Researcher: A glutamate stands out in the loop following a tyrosine-rich helix of our target, a DUF4248 domain-containing protein from Prevotellaceae. The binder is an antibody Fv.

The target: MNVTKQHFVERRVMSKQELAHLYCPHSRSKGHAARDEFMDWVKRCTPLYVKLQELGYKPSLHSFTPKMVDYIFYYLGEPDGVGI

The starting design: VH: EVQLVESGGSVVQPGRALRLSCAASGITFSNFGVYWVRQAPGKGLEWLGYIRSSGGATYYADSVKGRFTISRDNSKNTLYLQMNSLRIEDTAVYYCAKRSGFSDETGNIDGVWGQGTTVTVSS VL: QSVLTQPRSVSGSPGQSVTISCTGTSSDIGAYDPVSWYQQHPGKAPKFMIYDADLRNSGVPDRFSGSKSGNTASLIISGLQAEDEADYYCSSFLNPMREVFGGGTQLTVL

A model of the two together, with the target as the first chain:
Amino acid sequence: MNVTKQHFVERRVMSKQELAHLYCPHSRSKGHAARDEFMDWVKRCTPLYVKLQELGYKPSLHSFTPKMVDYIFYYLGEPDGVGI
Amino acid sequence: EVQLVESGGSVVQPGRALRLSCAASGITFSNFGVYWVRQAPGKGLEWLGYIRSSGGATYYADSVKGRFTISRDNSKNTLYLQMNSLRIEDTAVYYCAKRSGFSDETGNIDGVWGQGTTVTVSS
Amino acid sequence: QSVLTQPRSVSGSPGQSVTISCTGTSSDIGAYDPVSWYQQHPGKAPKFMIYDADLRNSGVPDRFSGSKSGNTASLIISGLQAEDEADYYCSSFLNPMREVFGGGTQLTVL
């Protein structure tokens, strides 16, 4: 096994809400849903949104597959709980 | 516009340490993971490691794990590479980079390489 | 250290097209792994050309294009110009934080 390929935890299915908390942990105004803010960011990143649709994303889904999560991290950067 | 500028390369003897810096401008540095790549004379590109936007996690190539440490100071828009126990095979031009695909809230996804700093390890 | 295979050199005449291939195993270039292409002139830093297999970085001319099929990515350069003479590297992102490079291809414009 190539050790350089294995120094982080495997990606898993993640919900829109879960990702929104990681990417949009904002403490400002209580009247705005973090999930909607996160999805607006995803949609503004046209290459990401197109790729997610190619991978099977539809607006009715509330979760992303592991490969979709990999592309979210590729385009938006991997979150670590501190604002983006 | 967006720039990454490396510094700190020099001629050093084997077994010594050296610290490289990479200064960022024209971007919100704290939004991006950044990485180091090196290129030995006449050779190809070798990925060395990566650090997340906040500095919370780092990743290293086997060739440098245990000897090199990547860190960042987001308040100074600066990335660092601490190189310990240098060997002759560490002789290279060292580049820092932000890859294409990291998007900020404005949708800017362009990648950028620094211009490089040269480290020569010789006795 | 290179896990991606590129031809050592390719050549073409001004105005023609060339294709540079980049081949890995399924673990190095899978169907969904992002692939990048870089141009490097002698003595200069690499320049981002293509990301995610077929998207151009800003300022890259339309004559540079990319594709991927199976475990092979391709850089296509049409309308060759003298300044395209350079080394070209591919890379694959095995995950968002880990990149592996091809060995590089020297393009000569004759």

How do they meet?

Modeller: All structures and shifts in binding here come from computation, not measurement. Numbering is sequential along each chain; binder residues carry VH or VL, and unlabelled residues are the target's. VH R52 forms a salt bridge with that glutamate, E78, while VL covers Y71, Y74 and Y75.

Researcher: What do VH R52H and VH Y59F do?

Modeller: They are expected to hurt. The mutant has no reliable pose. Histidine is shorter than arginine and mostly neutral, so it probably forfeits the E78 salt bridge. VH Y59, which lies against H7 and F8, loses only its hydroxyl.

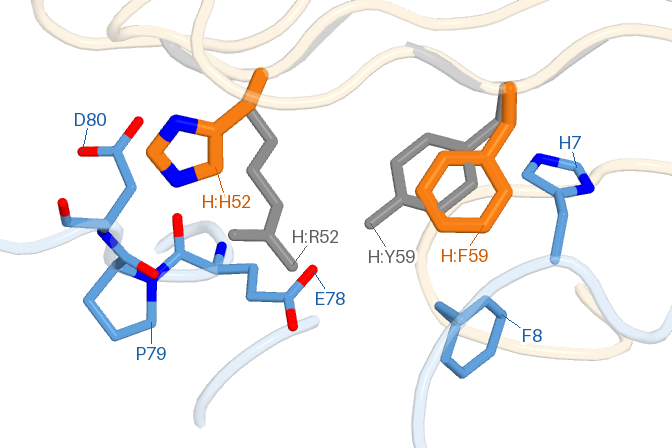
VH R52H and VH Y59F on the earlier pose near F8 and E78, with old side chains gray, new ones orange and target residues blue. Each close-up shows one of several predicted models, with close polar atoms joined by dashes; some don't hold up in repeat predictions, and the text doesn't count them.

Researcher: And VH S103R, VH I109M and VL P96I?

Modeller: These are expected to help, and all three carry forward. The pose shifts, and VH R103 trades a backbone hydrogen bond with Y75 for contact with W41. VH I109 only grazes C45 and P47, whereas flexible methionine settles against Y74 and Y75, plausibly burying more aromatic surface. VL I96 keeps the F73 contact and exchanges D70 for E78.

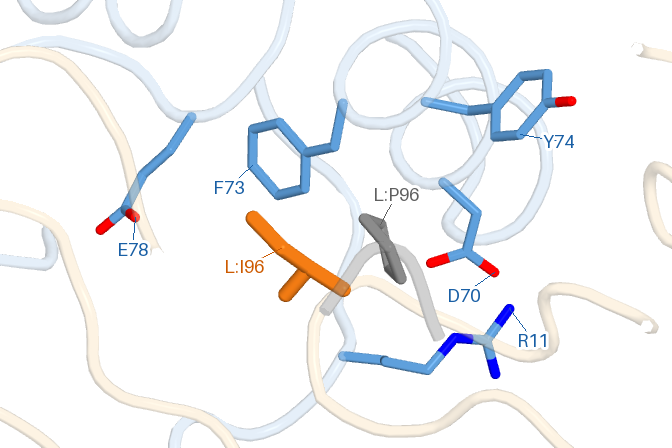
VL P96I beside D70, F73 and E78.

Researcher: What about VH R52N, VH S54F and VL S36Y?

Modeller: That mutant is expected to hurt badly, and its placement is uncertain. Asparagine cannot form the E78 salt bridge, and tyrosine may crowd the spot where VL S36 hydrogen-bonds to Y74. VH S54 has no stable contact to lose.

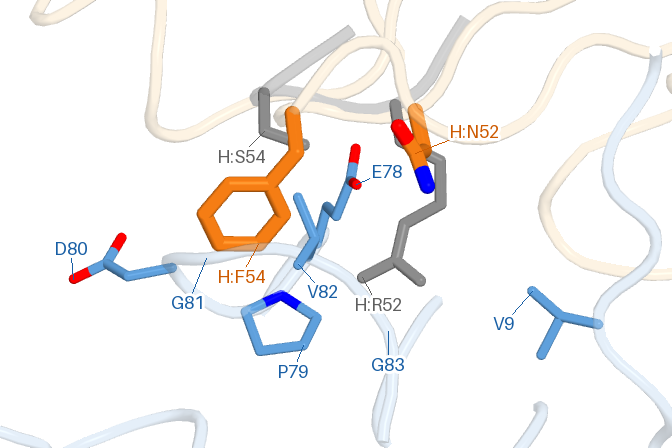
VH R52N and VH S54F on the earlier pose, near E78 and D80.

Researcher: VH N31S with VH D104F?

Modeller: The pair is expected to hurt greatly, leaving no dependable pose. VH N31 only brushes D80 and VH D104 has no steady partner, so the contacts don't explain it.

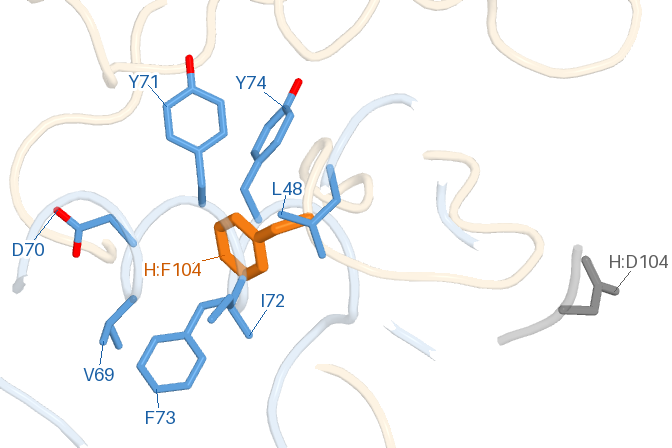
VH D104F on the earlier pose, with Y71, F73 and Y74.

Researcher: How do VH E105M, VL Y32L and VL S36N fare?

Modeller: They are expected to hurt severely. No clear pose emerges, but leucine may fit L55 and K67 less well than the broad VL Y32 ring, and asparagine may disturb the VL S36 bond to Y74. VH E105 makes no lasting contact.

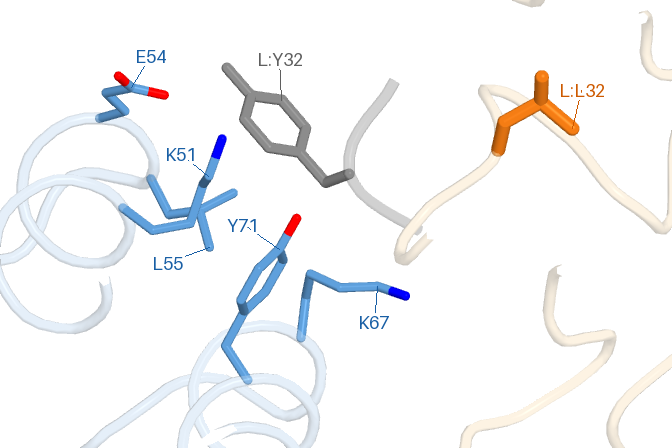
VL Y32L on the earlier pose, near L55 and K67.

Researcher: Suppose we take VH M109R and VL N95D?

Modeller: Together they are expected to hurt a lot, and the pose is unresolved. Arginine puts a charge where methionine covers Y74 and Y75, which may be costly to bury. VL N95 rests against R11, but any attraction aspartate adds seems insufficient.

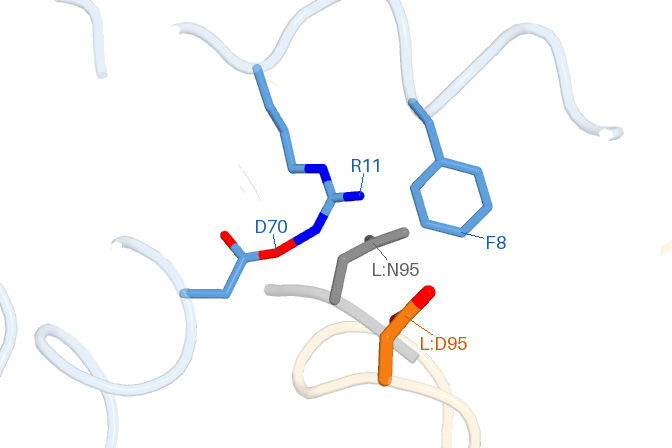
VL N95D with F8, R11 and D70.

Researcher: VH Y59F, VL D52F and VL I96T?

Modeller: This set is expected to hurt sharply, with no trustworthy placement. Phenylalanine cannot reproduce the VL D52 side-chain hydrogen bonds to Y71 and Y75, and threonine offers F73 less nonpolar surface. VH Y59, against H7 and V9, keeps its ring.

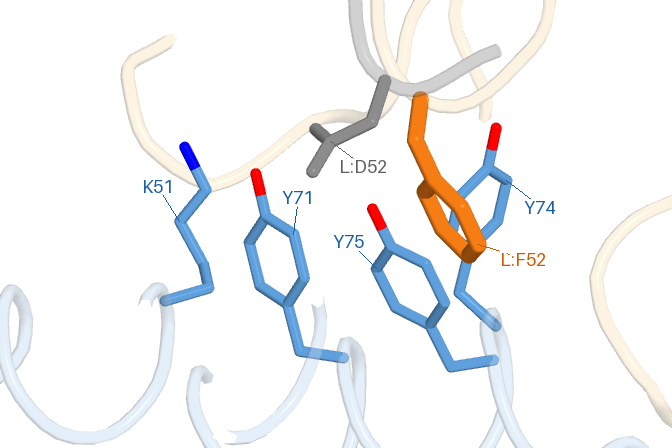
VL D52F on the earlier pose, among K51, Y71 and Y75.

Researcher: What follows from VH Y50Q, VH G56A and VH G101N?

Modeller: They are expected to help, making this the best design so far. VH N101 lies against L76 and G77, where glycine only skims Y75 and G77, and VH R103 gains contact with Y23 and a bond to the L76 backbone. That may outweigh losing the VH Y50 hydrogen bond to E78 and the VH Y59 contact with V9. Neither VH Q50 nor VH A56 has a steady partner.

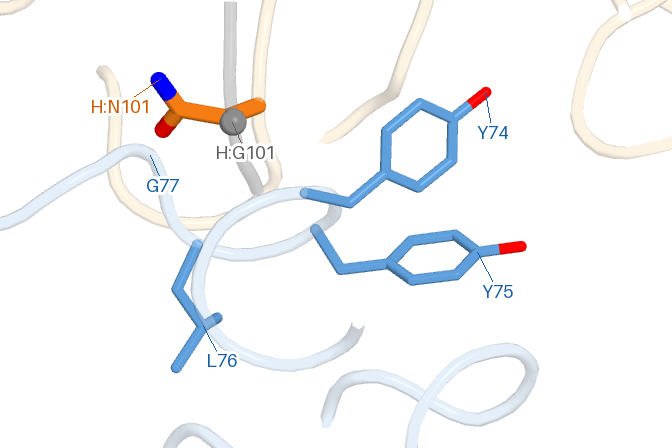
VH G101N beside Y75, L76 and G77.

Researcher: And VH N101D, VL Y51I and VL F93Y?

Modeller: Those are expected to hurt considerably, and no pose is convincing. Aspartate brings charge against L76 and G77, isoleucine removes a ring from Y75, and tyrosine adds a hydroxyl near Y74. Any could be responsible.

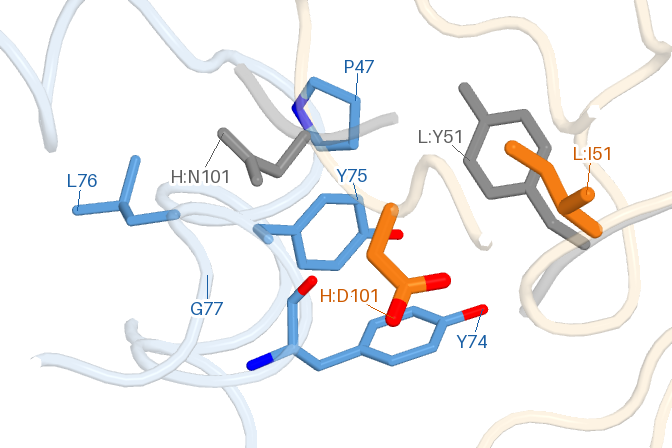
VH N101D and VL Y51I on the earlier pose, near Y75, L76 and G77.

Researcher: What of VH S30N, VH R52G and VL D52N?

Modeller: The mutant is expected to hurt badly and cannot be placed reliably. It removes the charges behind two salt bridges, VH R52 to E78 and VL D52 to K51. That seems a likelier cause than changing VH S30, which has no regular contact.

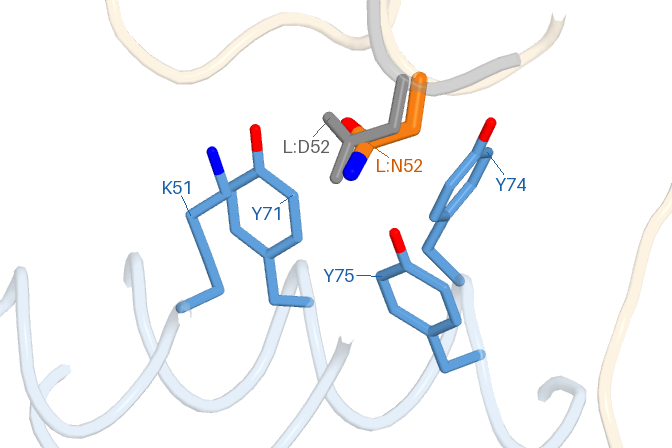
VL D52N on the earlier pose, with K51, Y71 and Y75.

Researcher: VH R52K, VH S53N and VH F102L?

Modeller: They are expected to hurt greatly. Lysine still touches E78 but loses the salt bridge, suggesting that charge alone is insufficient. Leucine keeps the C45 and Y75 contacts but misses P47, and VH M109 slips off Y75. VH N53 preserves serine's hydrogen bond to D80.

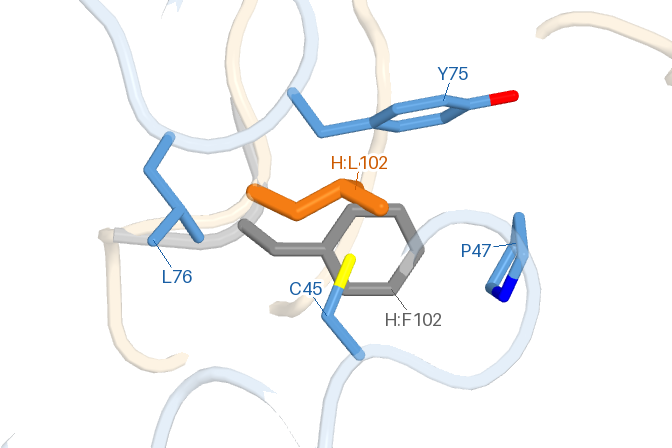
VH F102L with C45, P47 and Y75.

Researcher: How about VH S53G with VL L55F?

Modeller: That pairing is expected to hurt. Glycine gives up the D80 hydrogen bond, while phenylalanine meets P47 as leucine already does, apparently adding too little in return.

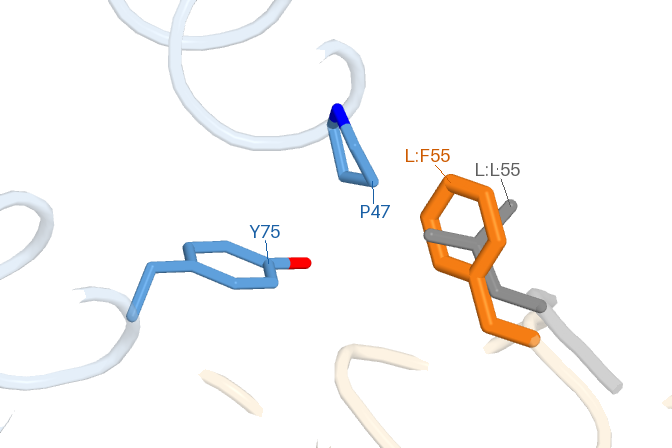
VL L55F near P47 and Y75.

Researcher: And VH N101Q with VL N95S?

Modeller: These changes are expected to help, and both are kept. VH Q101 holds G77 but releases L76, and VL S95 touches R11 without asparagine's hydrogen bond. The benefit may come from a shifted pose: VH R103 loses its contacts, but VH D104 gains a salt bridge with R44, and the backbones of VH S53 and VL Y32 bond to E78 and K67 respectively.

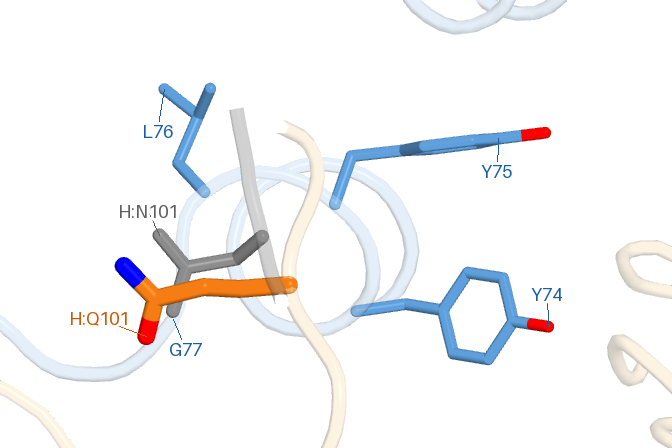
VH N101Q beside L76 and G77.

Researcher: What happens with VH R52S and VL M97S?

Modeller: They are expected to hurt. The pose moves, and VH S52, VH S53 and VH S54 all hydrogen-bond to D80. That apparently fails to repay losing the E78 salt bridge and methionine's nonpolar contact with F8 and V9.

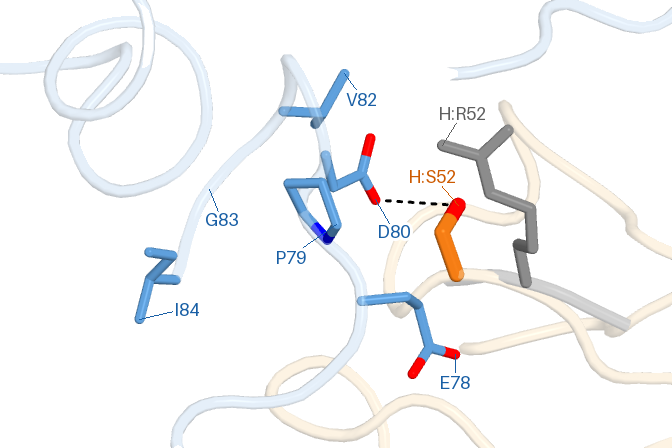
VH R52S with E78, D80 and I84.

Researcher: VH S30R, VL D52Q and VL M97W?

Modeller: The combination is expected to hurt severely, with no credible pose. Glutamine removes the charge facing K51, and tryptophan may be too bulky for F8 and V9. VH S30 only skirts the loop around D80.

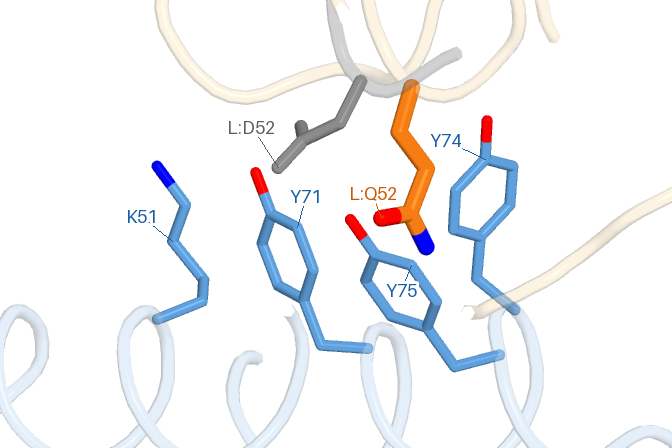
VL D52Q on the earlier pose, near K51, Y71 and Y75.

Researcher: What about VH G33H, VH S54R and VH Y59R?

Modeller: They are expected to hurt a great deal. These positions have little contact beforehand; now VH H33 bonds to the E78 backbone, VH R54 forms a salt bridge with D80, and VH R59 grazes I84. However, the pose shifts, breaking the VH S53 backbone bond to E78, the VL Y32 bond to K67 and the VL F93 contact with F73. The additions may displace a better overall fit.

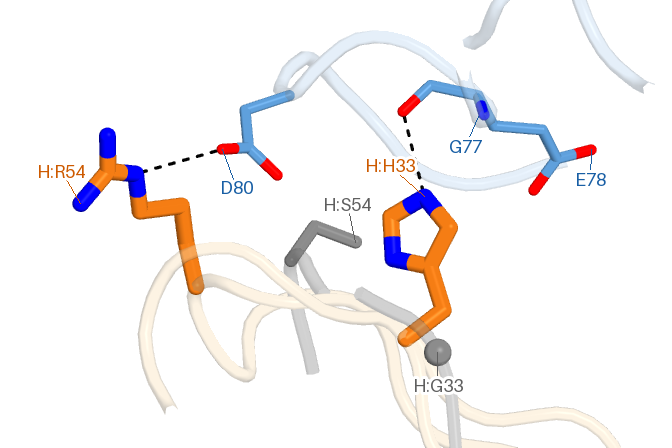
VH S54R and VH G33H near E78 and D80, with the old binder laid onto the new pose.

Researcher: VH F102H, VL S95G and VL I96Y?

Modeller: This mutant is expected to hurt. VL Y96 adds contact with R11, which VL G95 abandons. The more polar histidine loses phenylalanine's hold on C45, P47 and Y75, and the altered pose lacks the R44 salt bridge. Those losses probably dominate.

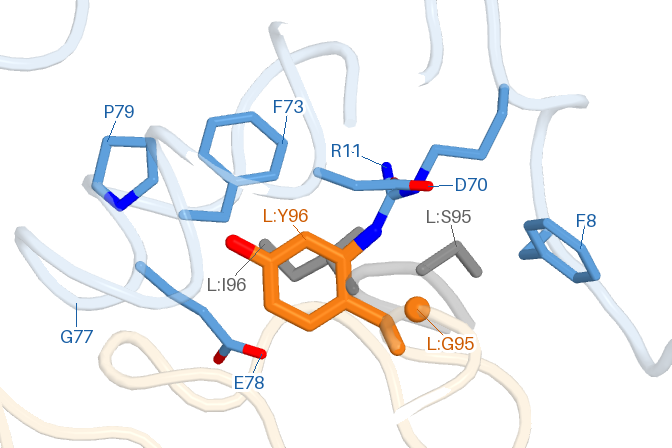
VL I96Y and VL S95G with R11, F73 and E78.

Researcher: And VH R52S, VL I96V and VL M97S?

Modeller: These are expected to hurt, as the two serines do without valine. VL V96 keeps isoleucine's contacts with F73 and E78. New bonds to D80 again seem a poor exchange for the E78 salt bridge and the cover over F8 and V9.

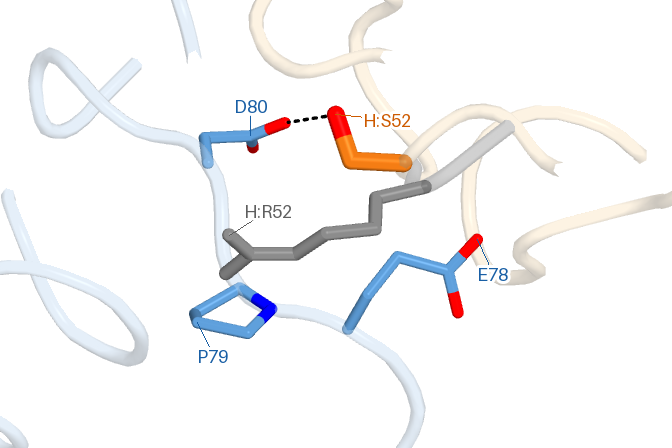
VH R52S near E78 and D80, with the old binder laid onto the new pose.

Researcher: Which design is best overall?

Modeller: The one carrying VH Y50Q, VH G56A, VH G101Q, VH S103R, VH I109M, VL N95S and VL P96I. It is predicted to bind far better than the start, with moderate confidence in its interface.

Its sequence: VH: EVQLVESGGSVVQPGRALRLSCAASGITFSNFGVYWVRQAPGKGLEWLGQIRSSGAATYYADSVKGRFTISRDNSKNTLYLQMNSLRIEDTAVYYCAKRSQFRDETGNMDGVWGQGTTVTVSS VL: QSVLTQPRSVSGSPGQSVTISCTGTSSDIGAYDPVSWYQQHPGKAPKFMIYDADLRNSGVPDRFSGSKSGNTASLIISGLQAEDEADYYCSSFLSIMREVFGGGTQLTVL

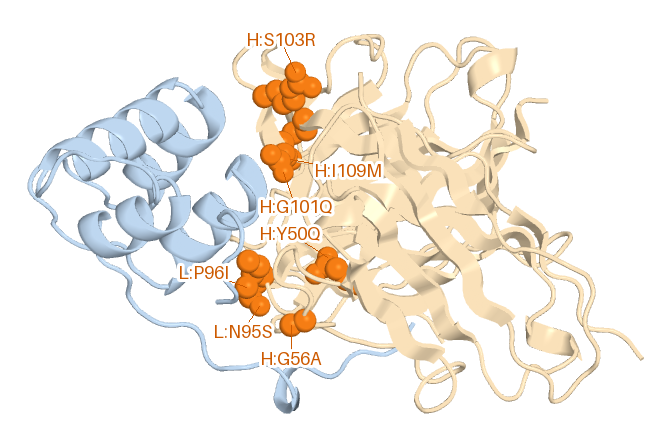
The whole final complex, target pale blue and binder pale orange, with side chains that differ from the start as orange spheres.

Researcher: So what does this target want from a binder?

Modeller: The changes come in groups, so individual roles are inferred. The predictions favor arginine at VH 52 for E78, and aspartate at VL 52 for K51, Y71 and Y75; every mutant replacing either fares worse. VH D104 and VL D33 add salt bridges to R44 and K67.

They also favor nonpolar or aromatic cover: VH F102 over C45, P47 and Y75; VH M109, VL Y51 and VL F93 around Y74 and Y75; VL I96 on F73; and VL M97 on F8 and V9. A neutral amide seems to suit VH 101 beside G77, and a small hydroxyl VL 36 beside Y74.

They argue against putting charge at VH 101 or VH 109, enlarging VL S36, or trading the hold on E78 for extra bonds to D80.